# Mutating a minibinder against a Blautia cobalamin biosynthesis protein

Our starting design was a 76-residue minibinder with four helices. It sat against a cobalamin biosynthesis protein from an unclassified Blautia, or possibly one domain of that protein, touching both ends of the chain. All the structures here were computed, so every effect on binding is a prediction rather than a measurement.

Target sequence: MITVGIGCKKNTPAGRIEEKVLAALAAAGISPKAVRQAASIDLKAQEPGILQLVEKYGWQYRTFSAEELETAEGEFTPSPFVKKITGIDNVCERSAVLAGGRLIKKKKAADGVTVALAAADWRAVF

Starting binder: SIYILLLKMYKFFKQQGPWAEKLVKELKKVVDEAKKNGGTKELLEKAINLAADSMKEAGLNDELIKDFIDAVRSKQ

Predicted structure:
């Protein structure tokens, strides 16, 4: 139902990632129980803090190449620093949309963690 | 057709995880009845209400639940 797009610095502790994810969900009025999956860029496919988080909550985890992330449709928050490092702007919003449908909460960045939320696009399901 | 819409709802929620298990069992009963007797507006509304209640219990906000309801109703 809900997808959490995640970006973080290398080796960010799982607790910090969890804190920021839970804060974004709370701000949107959404329980972690409604989350189906997390999403990010391929570079983060083995990021330990994210893997620990998804294991703790039983979420699926999907990652996408920079090329795949470029295909994401919609308006995304500019992310010049992330673009410089990854070659693609706004990993967390783009990955959330590709995995989860429609962006419902734009990127919020804090303490080296970025979080965005997407929900199933019911028009595509029905 | 209403039956196809009910089947799509069932298949979608079957993939959502443990929070939807009870809903999936209830939706299966609705789909089975629609298969036997045809999909009706009454069955569709029952399925919508079951899903909306389960989504609220799972912690989805009212805006997302309303989006779901509107999307399903627009397809009948």
């Amino acid at each position: 139902m809900i997808t959490v797009g995640i970006g973080c610095k290398k080796n960010t502790p799982a607790g910090r990632i969890e804190e920021k994810v839970l804060a974004a969900l709370a701000a949107a009025g959404i329980s972690p129980k409604a989350v189906r999956q997390a999403a990010s860029i391929d570079l983060k496919a083995q990021e330990p803090g994210i893997l620990q988080l998804v294991e703790k909550y039983g979420w699926q985890y999907r990652t996408f190449s920079a090329e795949e992330l470029e295909t994401a449709e919609g308006e995304f928050t500019p992310s010049p620093f992330v673009k410089k490092i990854t070659g693609i702007d706004n990993v967390c919003e783009r990955s959330a949309v590709l995995a989860g449908g429609r962006l419902i909460k734009k990127k919020k960045a804090a303490d080296g963690v970025t979080v965005a939320l997407a929900a199933a696009d019911w028009r595509a399901v029905f | 057709s209403i039956y196809i819409l009910l089947l799509k709802m069932y298949k979608f929620f079957k993939q959502q995880g443990p929070w939807a298990e009870k809903l999936v069992k209830e939706l299966k009963k609705v789909v089975d009845e629609a298969k036997k007797n045809g999909g009706t507006k009454e069955l569709l509304e029952k399925a919508i209400n079951l899903a909306a209640d389960s989504m609220k219990e799972a912690g989805l906000n009212d805006e997302l639940i309303k989006d779901f309801i509107d999307a399903v109703r627009s397809k009948q």

The binder's first and fourth helices surrounded the target's terminal Phe126 and nearby Trp122. Binder Phe12 reached from Trp122 to target Met1, whose backbone hydrogen-bonded with binder Gln16. The loop before helix 4 lay along target residues 28 to 34, and binder Asp67 formed a salt bridge with target Arg102.

Each trial mutated the best design so far, which we'll call the parent.

## Trial 1: Q15H+N61E+D67Q

Modelling said that Q15H+N61E+D67Q weakened the interface, so we kept the parent. Binder Gln15 had only grazed target Arg36, but Asn61 had hydrogen-bonded to the backbone of target Ala28, and Asp67 had paired with Arg102. The variant had no reliable pose. Glutamate cannot donate a hydrogen bond as asparagine does, and glutamine has no charge, so either could have contributed.

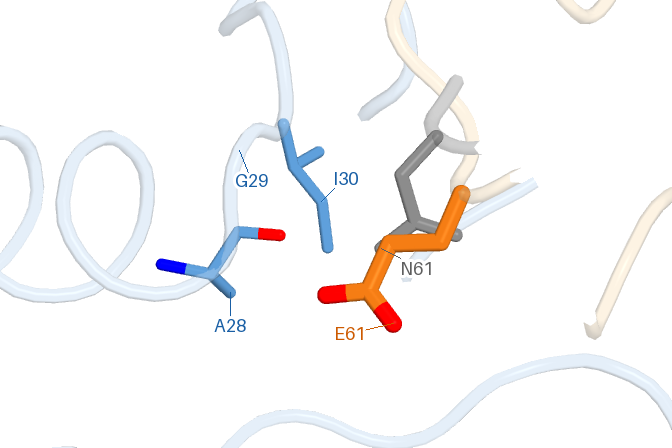
N61E beside target Ala28, Gly29 and Ile30, with the old side chain gray, the new one orange and target residues blue. Here and below, any dashes link polar atoms that lie close in one sampled model; the text follows the consensus of the predictions, so the two can differ.

## Trial 2: L60I+V72M

The binder with L60I+V72M was expected to bind far more avidly, and it became the parent. In the loop, Ile60 kept leucine's contacts with target Met1 and Ala34 but let go of Ile2. On helix 4, Met72 touched target Phe126, as valine had.

Around them, binder Phe12 reached Phe126 while Phe68 left it, Lys75 hydrogen-bonded to its backbone, and Trp19 shifted from Met1 to Ala34. These hydrophobic swaps may have improved the overall fit, though we can't credit either alone.

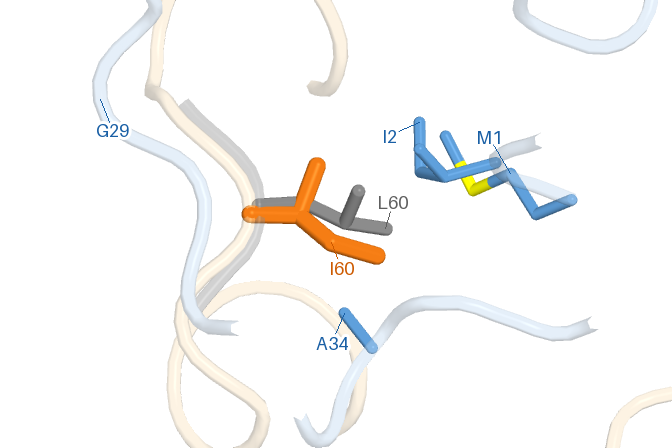
L60I with target Met1, Ile2, Gly29 and Ala34.

## Trial 3: S54A+E63K

The S54A+E63K variant was predicted to bind worse and was dropped. Neither position, on helices 3 and 4 respectively, touched the target steadily before or after, so the contacts don't explain this result.

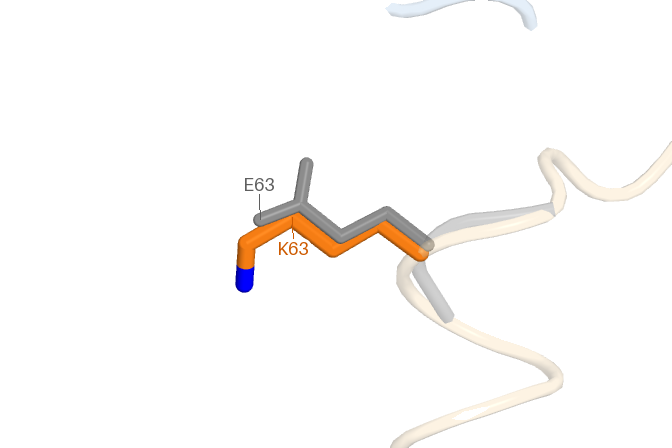
E63K, with no target residue close enough to draw.

## Trial 4: F12L+A58T+F68M

Bearing F12L+A58T+F68M, the binder engaged the target far less tightly in the prediction, and the parent stayed. Phe12 had spanned target Met1, Ala120, Trp122, Val125 and Phe126; leucine reached only Trp122 and Phe126. Met68 still met Trp122, and Thr58, where alanine had made only glancing contact, gained Lys33 and a hydrogen bond from its backbone to Ser31. Those gains apparently couldn't offset giving up the aromatic rings.

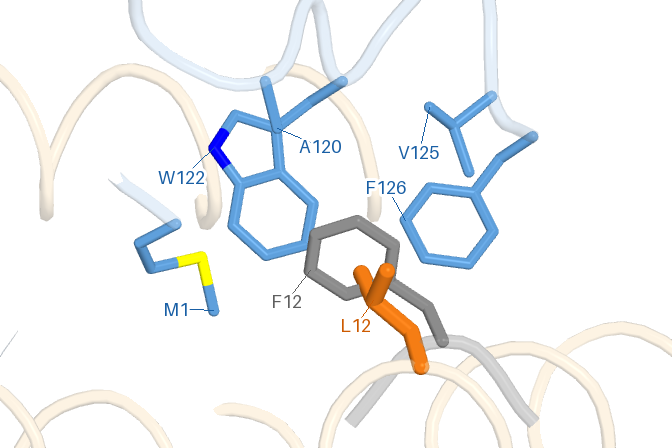
F12L with target Met1, Ala120, Trp122, Val125 and Phe126.

## Trial 5: I60L+R73L

Swapped into the parent, I60L+R73L impaired predicted binding and was discarded. Leucine at 60 regained target Ile2 but lost Ala34, and binder Phe12 lost Met1. Position 73 had no lasting contact either way. This hinted that isoleucine suited the loop better, although R73L clouded the comparison.

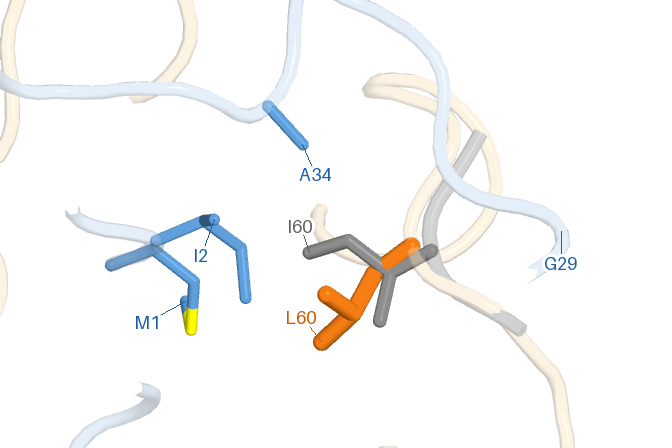
I60L with target Met1, Ile2, Gly29 and Ala34.

## Trial 6: F12L+W19Y+D67S

With F12L+W19Y+D67S, the modelled complex seemed far more loosely bound, and we kept the parent. The variant couldn't be placed reliably. In the parent, Phe12 covered the hydrophobic patch, Trp19 lay against target Ala34, and Asp67 paired with Arg102 and Arg123 while touching Trp122. Shrinking all three side chains and removing a charge probably cost too much.

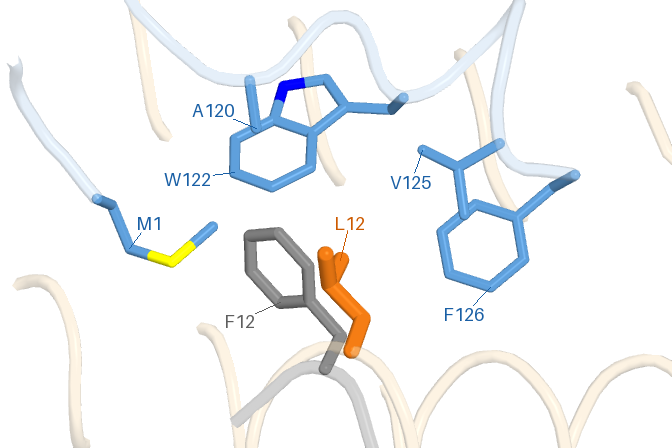
F12L among target Met1, Ala120, Trp122, Val125 and Phe126.

## Trial 7: Q15M+L64R+F68Y

Modelling said that Q15M+L64R+F68Y greatly weakened the interface, so it went no further. Gln15's backbone had hydrogen-bonded to target Arg36, Leu64 had nestled against Ile30 and Ile104, and Phe68 had met Trp122. No dependable pose emerged. Arginine at 64 was a plausible culprit, since it brought charge to a greasy site.

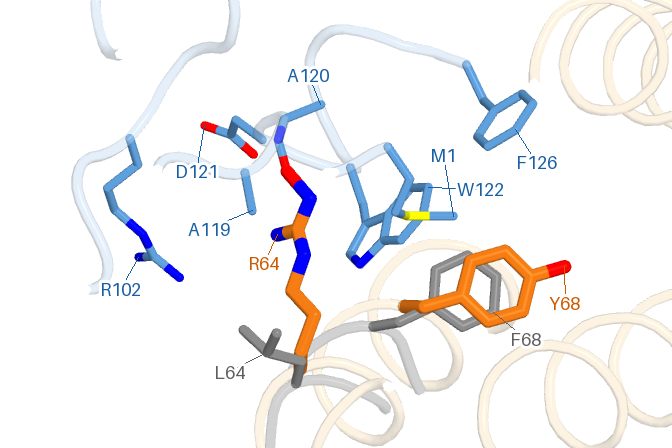
L64R and F68Y near target Met1, Arg102, Ala119, Trp122 and Phe126.

## Trial 8: W19R+N61S

The binder with W19R+N61S was expected to bind far less avidly and was set aside. Trp19 had rested on target Ala34, and Asn61 had hydrogen-bonded with the backbones of Ala28 and Gly29. The new placement was uncertain. Arginine may have been unwelcome near target Lys33, or serine too short to replace asparagine.

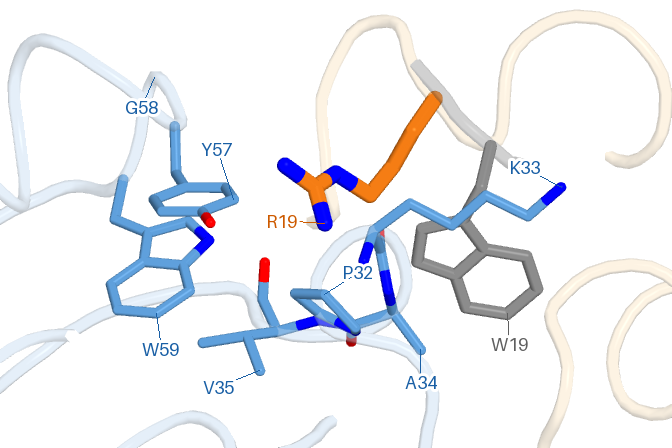
W19R overlaid on the parent's pose, near target Pro32, Lys33, Ala34 and Val35.

## Trial 9: K8E+L64V

The K8E+L64V variant was predicted to bind worse, leaving the parent in place. Glu8 still touched target Phe126, despite the reversed charge. Val64, however, traded Ile30 and Ile104 for Ala119, and binder Trp19 lost Ala34. Valine was perhaps too short, or branched too near the backbone, to fill leucine's place.

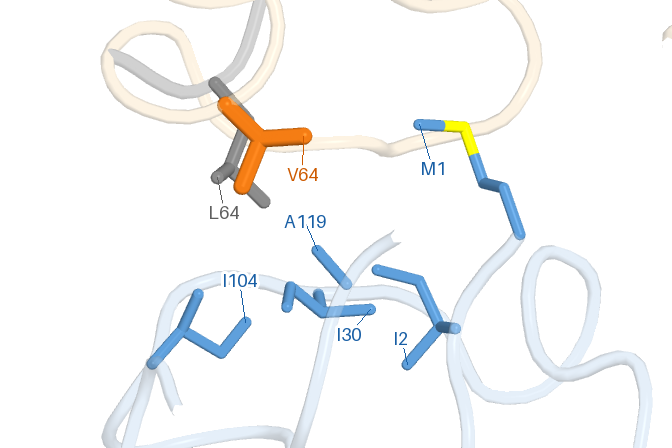
L64V with target Met1, Ile2, Ile30, Ile104 and Ala119.

## Trial 10: K8R+Q15I

Bearing K8R+Q15I, the binder was computed to engage the target far less tightly, and we dropped it. Lys8 had leaned on target Phe126, and Gln15 had bonded to Arg36 through its backbone. The variant had no trustworthy pose. Arginine keeps the charge and isoleucine keeps the backbone, so the old contacts offer no clear explanation.

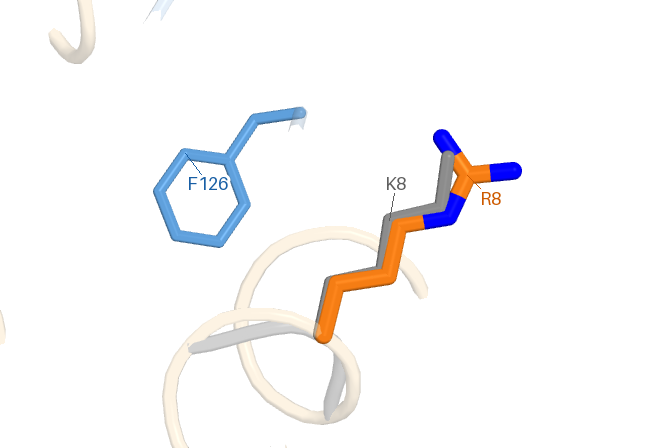
K8R overlaid on the parent's pose, beside target Phe126.

## Trial 11: M9I+I60A+D70E

In the parent, M9I+I60A+D70E severely impaired predicted binding and was rejected. Met9 had touched target Phe126, Ile60 had bridged Met1 and Ala34, and Asp70 had only brushed Arg123. We had no reliable pose to inspect, but alanine at 60 would probably leave a gap under the loop.

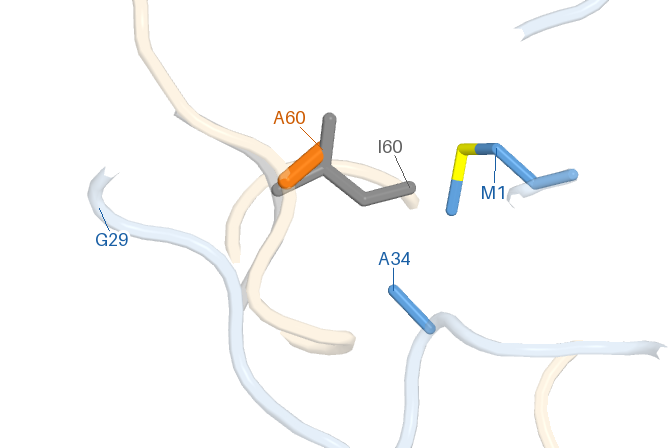
I60A with target Met1, Gly29 and Ala34.

## Trial 12: Q16L+L64I

With Q16L+L64I, the predicted complex seemed far looser, so the parent stood. The variant's position was unresolved. Leucine's side chain couldn't reproduce Gln16's hydrogen bond to the backbone of target Met1. Isoleucine at 64, branching early like valine, may also have fitted poorly against Ile30 and Ile104.

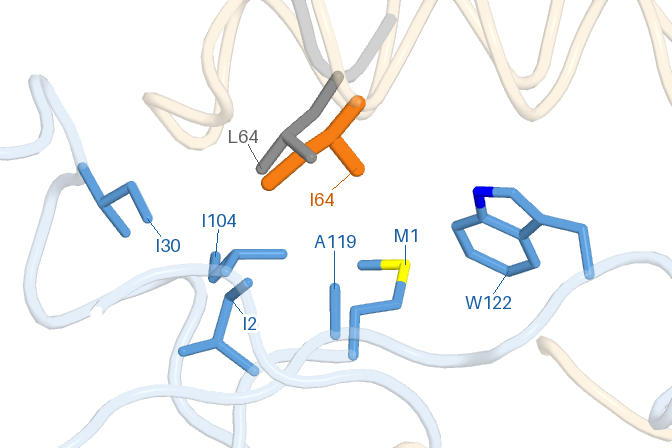
L64I with target Met1, Ile2, Ile30, Ile104, Ala119 and Trp122.

## Trial 13: V30L+S54A+M72A

Modelling said that V30L+S54A+M72A strengthened the interface, and this became the parent. Binder positions 30 and 54 had no steady contact before or after. Ala72 still touched target Phe126, and binder Phe68 and Ala71 now joined it, while Phe12's contact and Lys75's hydrogen bond with that residue disappeared.

The smaller side chain may have let helix 4 settle around the ring. Alanine and leucine also favor helices, so the other mutations could have helped indirectly.

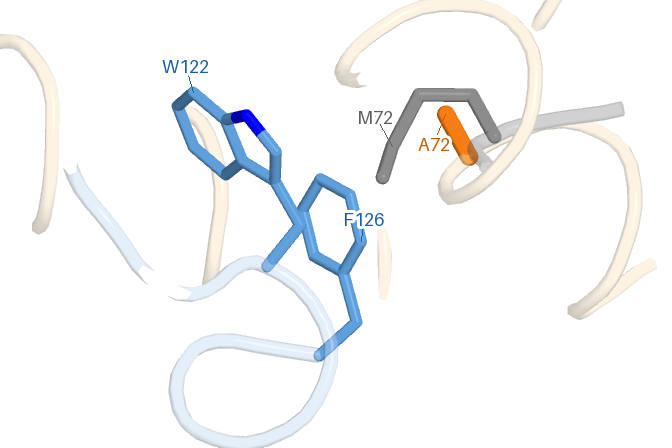
M72A with target Trp122 and Phe126.

## Trial 14: F12Q+A58F+D67M

The binder with F12Q+A58F+D67M was expected to bind far less avidly and was discarded. Gln12 kept target Trp122 and Val125 but lost Met1 and Ala120, and binder Met55 also lost Met1. Met67 touched Arg102 without a salt bridge, while Phe58 gained contact with Lys33. Likely the thinner hydrophobic coverage and the missing charge pair outweighed that gain.

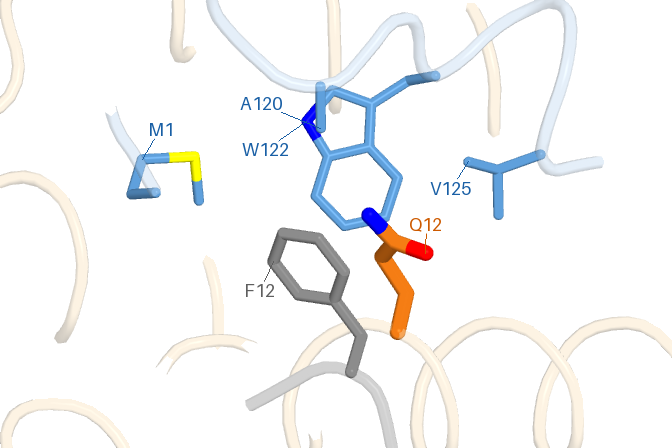
F12Q with target Met1, Ala120, Trp122 and Val125.

## Trial 15: V24A+E63K

The V24A+E63K variant was predicted to bind better and took over as parent. Neither position, on helices 2 and 4, made steady contact with the target in either form, so the interface offers no explanation. Notice that S54A and E63K, unfavorable together in trial 3, were now both present. Their effects apparently depended on the surrounding sequence.

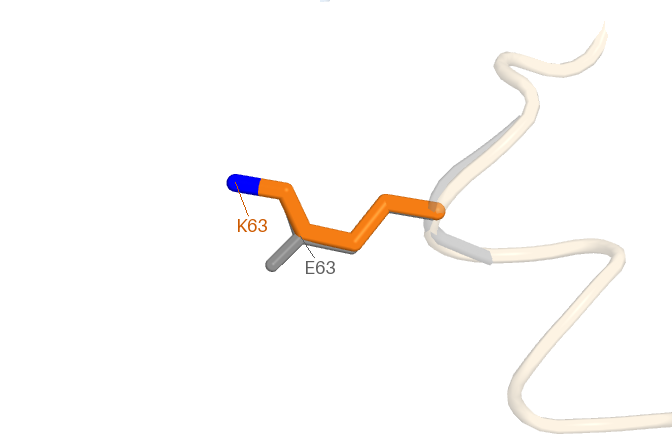
E63K, shown without target residues because none lies close enough.

## Trial 16: K8R+Q16H+F68A

Bearing K8R+Q16H+F68A, the binder engaged the target far less tightly by prediction, and the parent remained. Lys8 had touched target Phe126, Gln16 had held Met1, and Phe68 had contacted Trp122 and Phe126. No convincing pose was found. Alanine removed a ring from that aromatic cluster, and histidine may have missed glutamine's hydrogen-bond geometry.

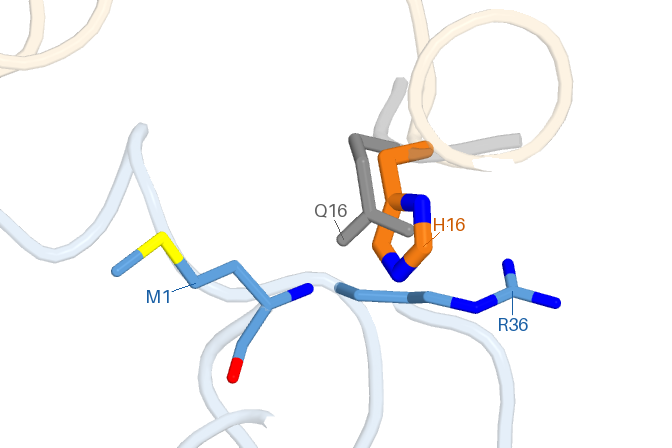
Q16H overlaid on the parent's pose, with target Met1 and Arg36.

## Trial 17: E57L+D67E+A71V

Introduced into the parent, E57L+D67E+A71V sharply impaired computed binding and wasn't kept. Glu57 had just grazed target Lys33, Asp67 had paired with Arg102, and Ala71 had sat against Trp122 and Phe126. The variant's pose was unreliable. Glutamate preserved the charge at 67, so its extra length, or crowding by Val71, may have mattered.

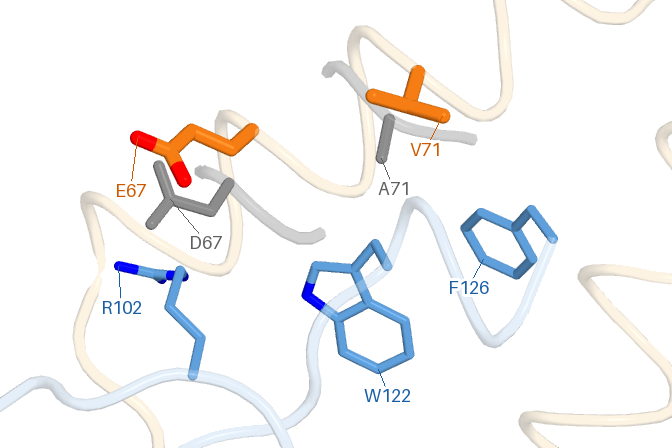
D67E and A71V overlaid on the parent's pose, with target Arg102, Trp122 and Phe126.

## Trial 18: Q15L+L64I

With Q15L+L64I, the modelled complex seemed far more loosely bound, and we kept the parent. Gln15's backbone had bonded to target Arg36, and Leu64 had met Ile30 and Ile104. As in trial 12, the variant couldn't be placed with confidence. That cast suspicion on isoleucine at 64, though every variant replacing Gln15 had also fared poorly.

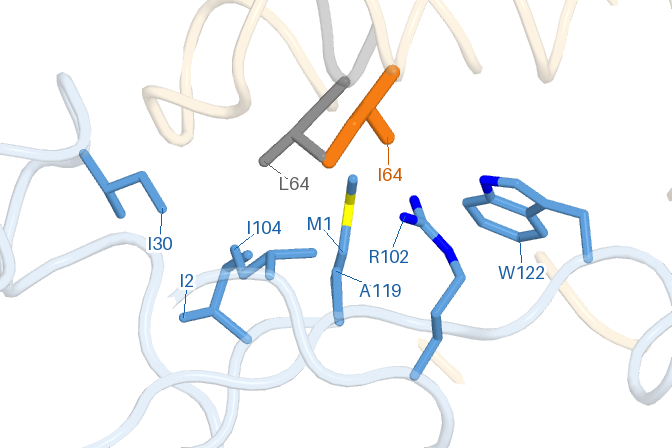
L64I overlaid on the parent's pose, near target Ile30, Ile104, Ala119 and Trp122.

## Trial 19: Q16F+D62E

Modelling said that Q16F+D62E greatly weakened the interface, so the parent stayed. There was no dependable pose. Asp62 had made no steady contact, which pointed toward position 16, where phenylalanine added bulk and couldn't supply glutamine's hydrogen bond to target Met1.

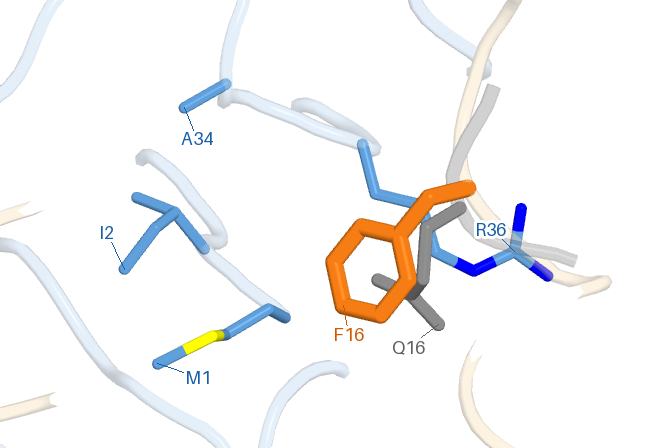
Q16F overlaid on the parent's pose, with target Met1, Ile2, Ala34 and Arg36.

## The resulting design

The best design came from trial 15 and differed from the start by V24A+V30L+S54A+L60I+E63K+V72A. It was predicted to bind far better than the starting design, with a confidently modelled interface. Of the changed positions, only 60 and 72 touched the target.

Final binder: SIYILLLKMYKFFKQQGPWAEKLAKELKKLVDEAKKNGGTKELLEKAINLAADAMKEAGINDKLIKDFIDAARSKQ

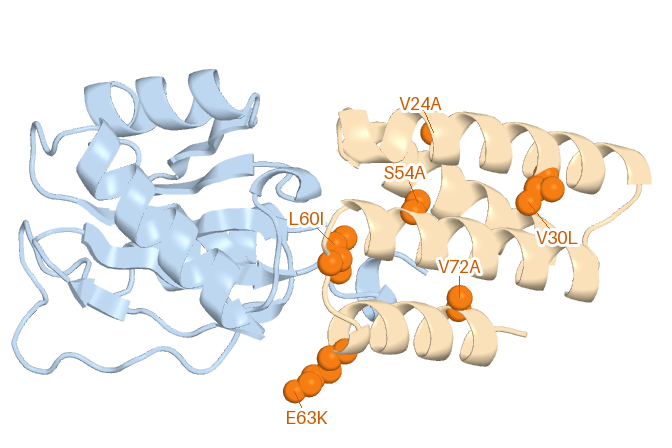
The final complex, with the target pale blue, the binder pale orange and side chains that differ from the start as orange spheres.

## What this target wants

The predictions favored close hydrophobic packing around target Met1, Trp122 and Phe126. On the binder, that meant phenylalanine at 12 and 68, small alanines at 71 and 72, and Leu5, Lys8, Met9 and Lys75 surrounding Phe126. Nearby, they favored Ile60 against target Met1 and Ala34, Trp19 against Ala34, and Leu64 against Ile30 and Ile104.

The favored polar partners were binder Gln16 for the backbone of target Met1, Asn61 for the backbone around Ala28, and Asp67 for Arg102. Binder Gly59 and Gln15 added hydrogen bonds through their backbones to target Ser31 and Arg36.

The predictions argued against replacing those aromatic rings, putting charge or early branching at 64, and exchanging Gln15, Gln16, Asn61 or Asp67, even for similar residues. Because mutations always came in groups, these preferences are inferences from recurring patterns, and none was tested on its own.